Biochemist: The target is an anti-anti-sigma factor from Thermomonosporaceae: MTVWRTTGGEGGPDPGAREAPRYDIVEHDSALLRITAASGAPRVLLAGEVDVSNTAEVARALRAVQERASGDLHADLAGVEFMDVAGLRAFSEAARALHDRGGLLVLHGVPLHIERLFTLIGWHTTPGLEIHCPPPR

The starting design is an 81-residue minibinder: GNLNPSARRASRLGNRAMRRIVEILARPSREAIERLRRAIEEFRELLEREIGEMDPEVAELFELQLEIREEILRIFEAAAA

Here is the predicted structure of the unmutated complex.
Amino acid sequence: MTVWRTTGGEGGPDPGAREAPRYDIVEHDSALLRITAASGAPRVLLAGEVDVSNTAEVARALRAVQERASGDLHADLAGVEFMDVAGLRAFSEAARALHDRGGLLVLHGVPLHIERLFTLIGWHTTPGLEIHCPPPR
Amino acid sequence: GNLNPSARRASRLGNRAMRRIVEILARPSREAIERLRRAIEEFRELLEREIGEMDPEVAELFELQLEIREEILRIFEAAAA
Repeated sequence: MTVWRTTGGEGGPDPGAREAPRYDIVEHDSALLRITAASGAPRVLLAGEVDVSNTAEVARALRAVQERASGDLHADLAGVEFMDVAGLRAFSEAARALHDRGGLLVLHGVPLHIERLFTLIGWHTTPGLEIHCPPPR
Repeated sequence: GNLNPSARRASRLGNRAMRRIVEILARPSREAIERLRRAIEEFRELLEREIGEMDPEVAELFELQLEIREEILRIFEAAAA
């Protein structure tokens, strides 16, 4: 039985926790990159750097979340400090796979330099891919 | 990761070239483009020597990276002409 806290008292979920997914599944955790997923939503969080050394783990994590849910997949990239071409390809390939089944890969909080890399190589137009940047500072 | 020594070296050289691309996007200059060209040449030379020692799946990723970085360099050179 789930109990909601309607005020700041004891018992039930914290109101802040209702507004963000709980990233309770660790898909990958290394000094360079951490990937976590939400058990209750089709969403992953990446933090650190994505390069050839961990691109297979990114692809595997995206597939694992996709297998647990139907519809769109969401990836939060606000904590990603660096991404090479192998990383960009992993997200583009995941988007194409989702597109083939009628879904989207939605990238959130994409740092501007990563969005510019997608655009420079033309992969921002990948079928099934949506890229959302944070507002300018 | 679990990259062998050749692939780790290639990853470091490749990441350096990628960071130079990001710098050019922010602040274009002929000097920055020349530094990128040299970084890509170092990466290519390493791959020519050592790609046969890499796991084939990893080697394919580095070949893709080289192709795309060379295309990006051509784009930057054309824009600077």

Where do they meet?

Structural biologist: Binder helix 1 lies along target E49, D51, F82, H113 and L117. Helix 3 covers target V52, D84, V85 and R89, continuing to L120, I121 and W123. The structures are computed, and every effect comes from a model's assessment of the interface, not from measurement.

Biochemist: What does F62Y do in binder helix 3?

Structural biologist: It gives a poorer predicted binder. Both rings rest against target V52, so the contacts don't explain the drop. The starting sequence stays.

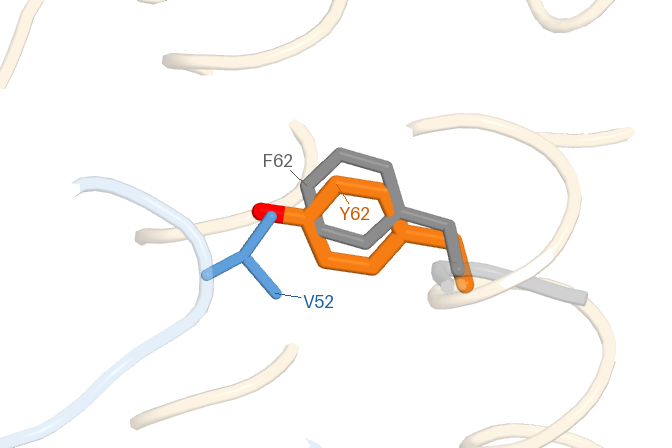
F62Y beside target V52, with the old side chain gray, the new one orange and target residues blue. Each close-up shows one of several predicted models, with close polar atoms joined by dashes; the text counts only contacts that most of the models share.

Biochemist: And S11Y/Q65V, in helices 1 and 3?

Structural biologist: That variant is a far poorer predicted binder. Originally, S11 grazes target D51, while Q65 hydrogen-bonds to target D84 and touches V85. Valine's side chain cannot make that bond, but the variant has no reliable placement, and neither swap can be singled out.

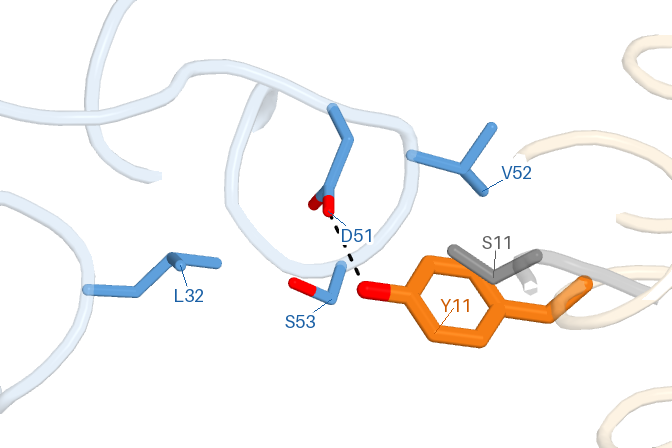
S11Y near target D51, V52 and S53.

Biochemist: What about M18I in helix 1?

Structural biologist: It is computed to be unfavorable. Methionine reaches target F82, D84, V85 and L117, whereas isoleucine keeps only F82 and D84. The shorter, branched chain probably cannot span this hydrophobic patch.

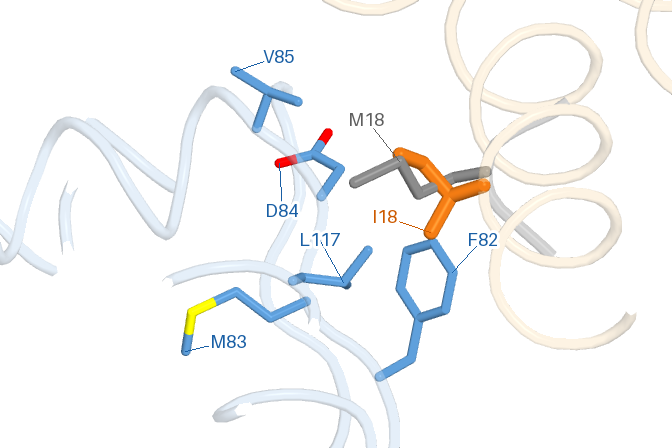
M18I among target F82, D84, V85 and L117.

Biochemist: How does S11N fare?

Structural biologist: It makes a far better predicted binder. Where serine only brushes target D51, asparagine sits against it and forms a hydrogen bond. Its amide plausibly has the reach to donate to the carboxylate. This becomes the best design so far.

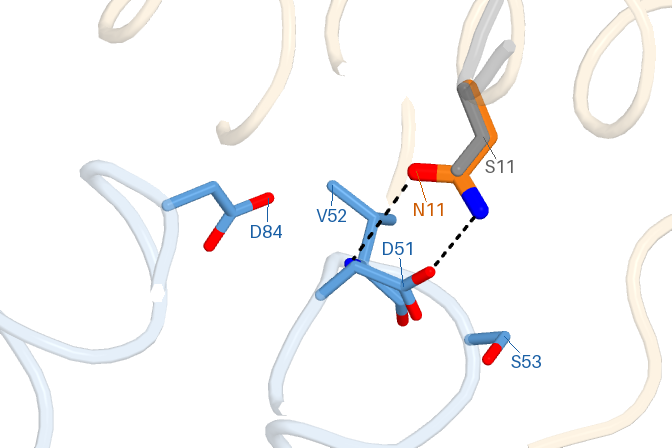
S11N near target D51 and S53.

Biochemist: With N11 in place, what about L3I in the binder's N-terminal loop?

Structural biologist: The predicted binder is poorer. Leucine touches target S53, and isoleucine touches V52 as well, so the contacts offer no clear reason.

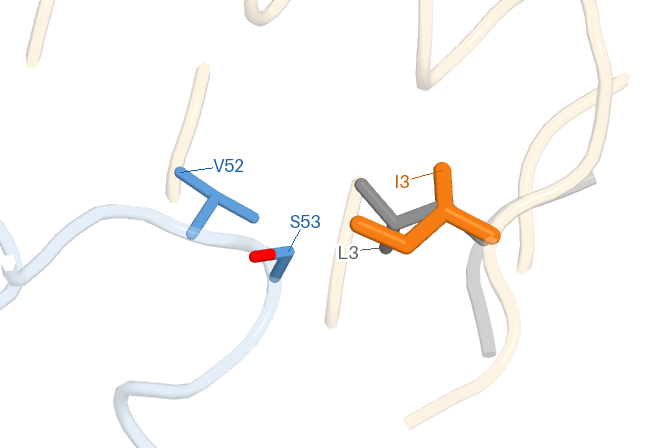
L3I beside target V52 and S53.

Biochemist: And L3N?

Structural biologist: That swap is computed to be strongly unfavorable. Asparagine loses leucine's contact with target S53 and finds no lasting replacement. In this design, leucine's nonpolar shape may help seat the loop.

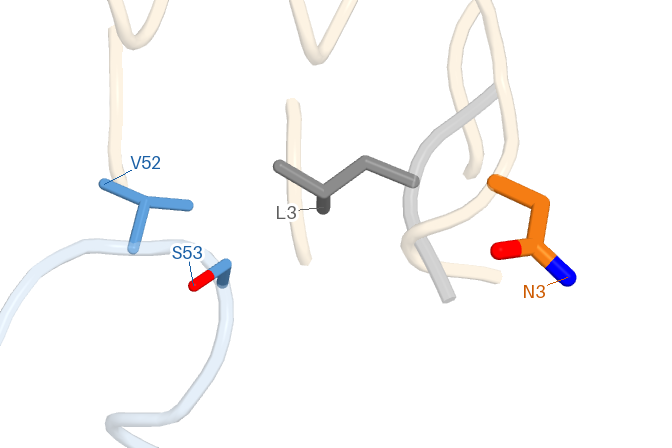
L3N near target V52 and S53.

Biochemist: What happens with R19A/F62Y?

Structural biologist: The pair yields a much poorer predicted binder. Alanine gives up the salt bridge from R19, in helix 1, to target E49, along with its contact with F82. Tyrosine still meets target V52. F62Y is already unfavorable alone in the starting design, so the lost bridge may be only part of the cause.

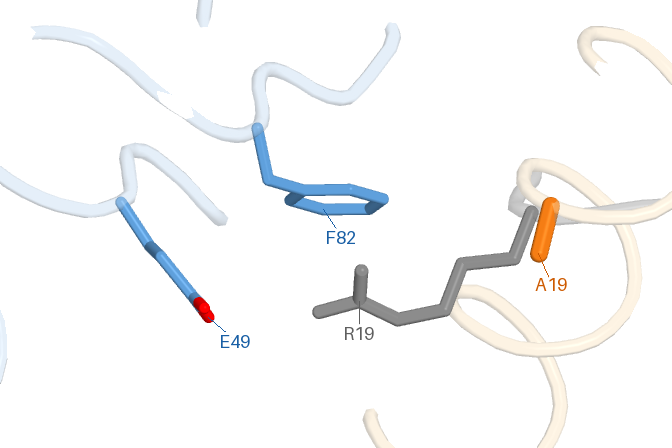
R19A near target E49 and F82.

Biochemist: How about L25Y, further along helix 1?

Structural biologist: It is computed to be highly unfavorable. Leucine nestles against target R116, L117 and L120, with its backbone hydrogen-bonded to R116. Tyrosine bonds to the R116 backbone instead and loses L117, while binder M18 loses target V85. The bulky ring may shift the helix.

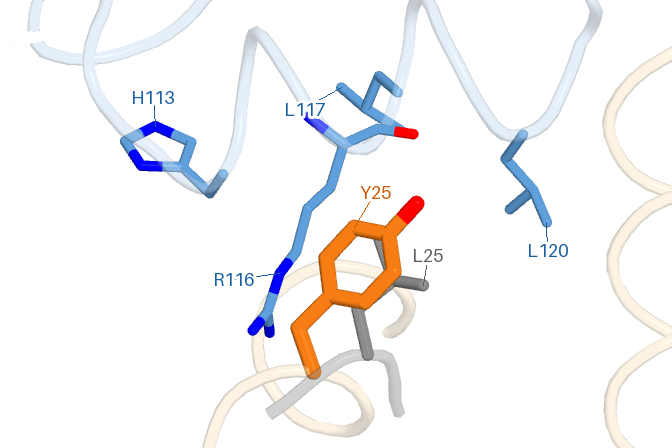
L25Y beside target R116, L117 and L120.

Biochemist: And R19K/F62V?

Structural biologist: This is a far poorer predicted binder. Lysine keeps the positive charge and still touches target F82, but makes no salt bridge to E49. Valine no longer reaches target V52. Either loss could matter, and the best design so far still carries only S11N.

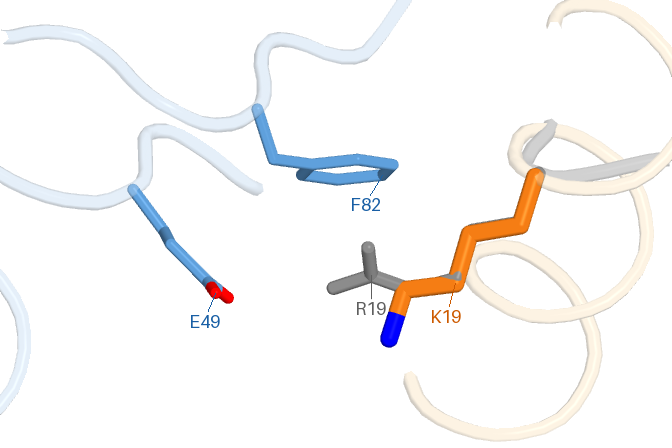
R19K near target E49 and F82.

Biochemist: What does Q65N do?

Structural biologist: It is computed to be favorable. Asparagine keeps glutamine's hydrogen bond to target D84 and adds one to the backbone of A86, while binder I68 picks up target W123. The shorter amide seems to fit this spot more closely. Q65N joins S11N in the best design so far.

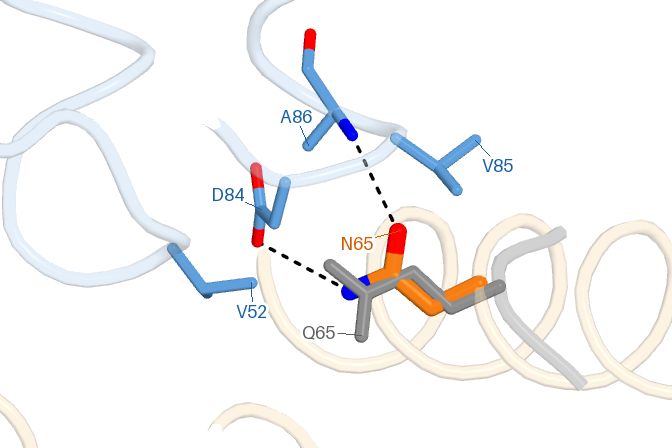
Q65N beside target D84, V85 and A86.

Biochemist: Where does L25T/R69Q lead?

Structural biologist: To a better predicted binder, so both swaps carry forward. Threonine trades leucine's backbone bond to target R116 and its packing with R116 and L117 for glancing contact with R116 and L120. In helix 3, R69 skims target D84, whereas glutamine has no stable partner. Meanwhile, binder L61 gains target T55, and binder N65 settles against D84 and bonds to the V85 backbone. The interface may sit more comfortably overall, but neither swap can take the credit alone.

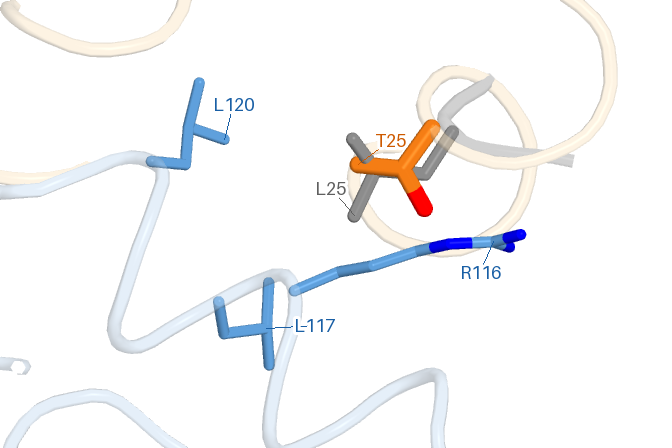
L25T near target R116, L117 and L120.

Biochemist: What about L64V in helix 3?

Structural biologist: It is computed to be about neutral. Leucine touches target V85 and R89, and valine only R89. The contacts just gained by binder L61 and N65 also disappear, which suggests they aren't essential. Leucine stays.

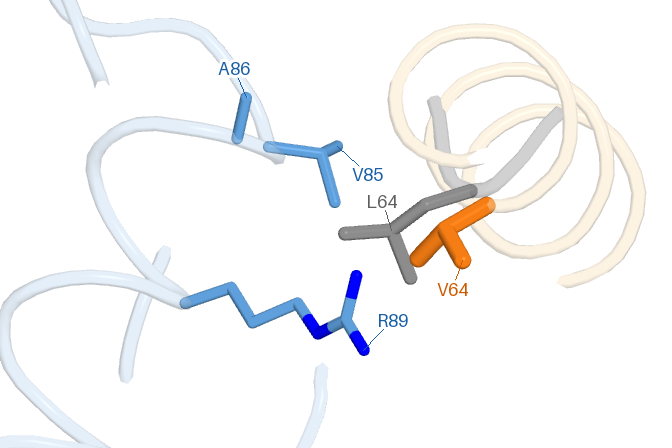
L64V near target V85, A86 and R89.

Biochemist: And F62L?

Structural biologist: Predicted binding hardly changes, so F62 remains. Leucine covers target V52 as phenylalanine does, although binder N11 lies less snugly against target D51. An aromatic ring appears unnecessary here.

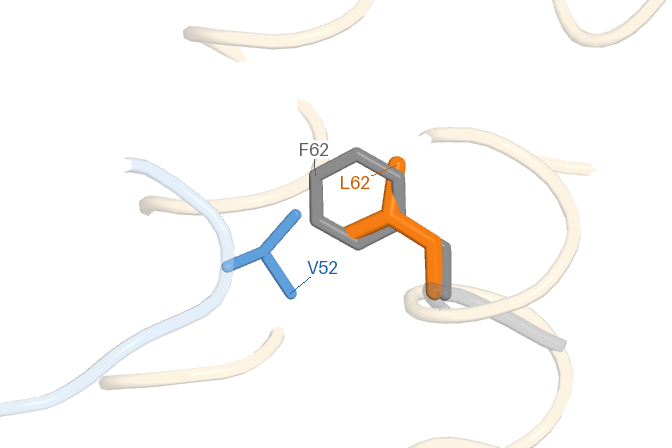
F62L beside target V52.

Biochemist: How does L3Q/I72Y compare?

Structural biologist: It is a comparable predicted binder and isn't kept. Glutamine loses target S53. In helix 3, tyrosine retains isoleucine's contacts with target L120 and I121, and also touches L117 and hydrogen-bonds to its backbone. Binder G1 loses its backbone bond to target S53, and N11 and L61 lose some packing. Gains may offset losses, but the pair cannot establish that.

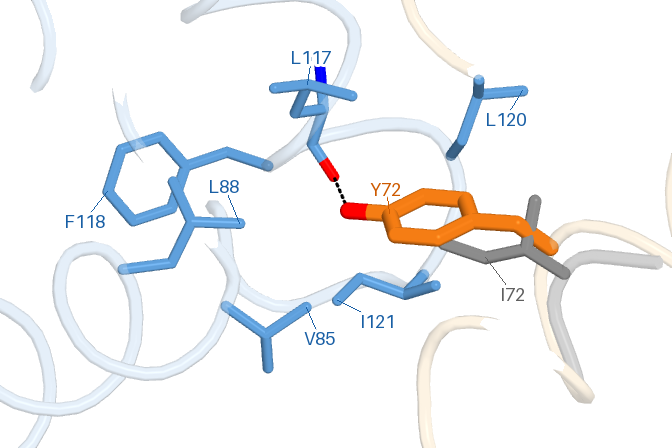
I72Y among target L117, L120 and I121.

Biochemist: What about N11Y/V22W, both in helix 1?

Structural biologist: Together they are computed to be roughly neutral, and neither is adopted. Tyrosine preserves the hydrogen bond to target D51 and also touches S53, so it can be accommodated at this position. Valine meets target H113 and L117. Tryptophan adds E81, F82, M83 and I114, with hydrogen bonds to the M83 backbone and H113. However, binder G1 and L3 let go of target S53, and L61 loses T55, perhaps cancelling any benefit.

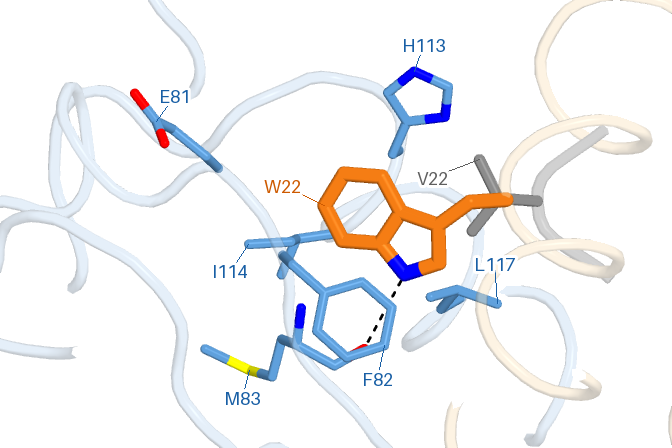
V22W among target E81, F82, M83, H113, I114 and L117.

Biochemist: And V22I?

Structural biologist: The predicted binder is neither clearly better nor poorer. Isoleucine adds target F82 to valine's H113 and L117, and binder T25 leans on target R116. There seems to be spare room, with little reward for filling it. Valine stays.

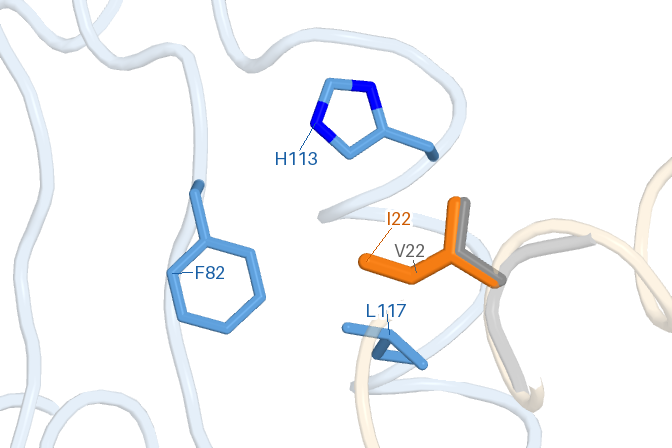
V22I beside target F82, H113 and L117.

Biochemist: What does L64M do?

Structural biologist: It is computed to make little difference. Methionine keeps target V85 and R89 and adds A86, but binder L61 and N65 lose the same contacts as with valine. The position appears tolerant of different aliphatic shapes.

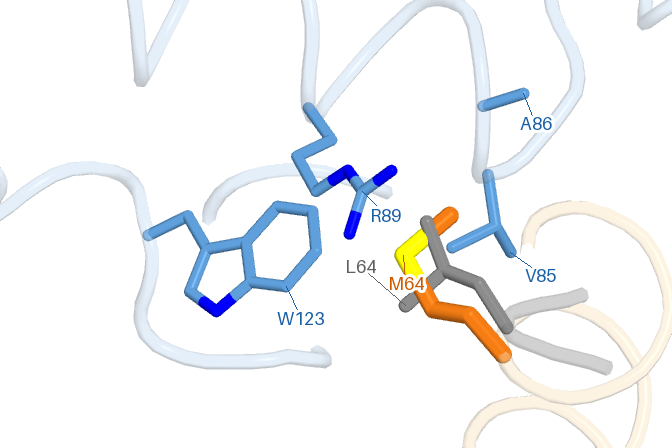
L64M near target V85, A86 and R89.

Biochemist: Which design comes out best overall?

Structural biologist: The one carrying S11N/L25T/Q65N/R69Q, a far better predicted binder than the start, with a confidently modelled interface: GNLNPSARRANRLGNRAMRRIVEITARPSREAIERLRRAIEEFRELLEREIGEMDPEVAELFELNLEIQEEILRIFEAAAA

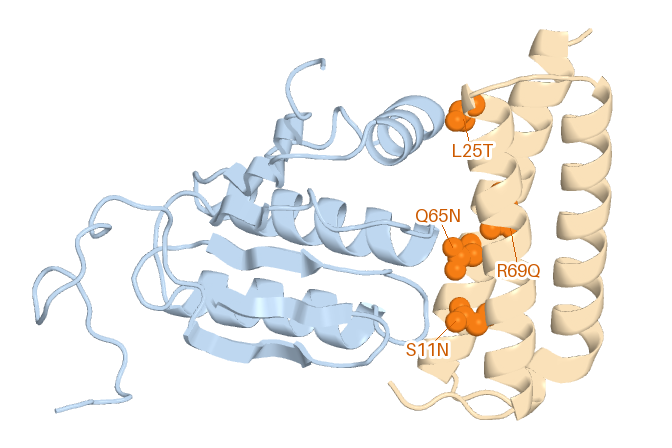
The final complex, with the target pale blue, the binder pale orange and side chains that differ from the start as orange spheres.

Biochemist: So what does this target want from a binder?

Structural biologist: The predictions favor short amides facing its loop aspartates: binder N11 at target D51, and binder N65 at D84 and the neighboring backbone. They favor a long, flexible M18 across target F82, V85 and L117. Binder R19, bridging to target E49, looks worth keeping, though it changes only alongside position 62. That position accepts phenylalanine or leucine against target V52, while binder positions 22 and 64 tolerate modest hydrophobic changes.

Binder N15 at target D51, E60 at R89, and the nonpolar L61, I68, I72, I75 and F76 complete the modelled interface, though none is varied alone. The predictions argue against tyrosine at binder positions 25 and 62, isoleucine at 18, and isoleucine or asparagine in place of L3. Extra contacts alone do not reliably make a better predicted binder.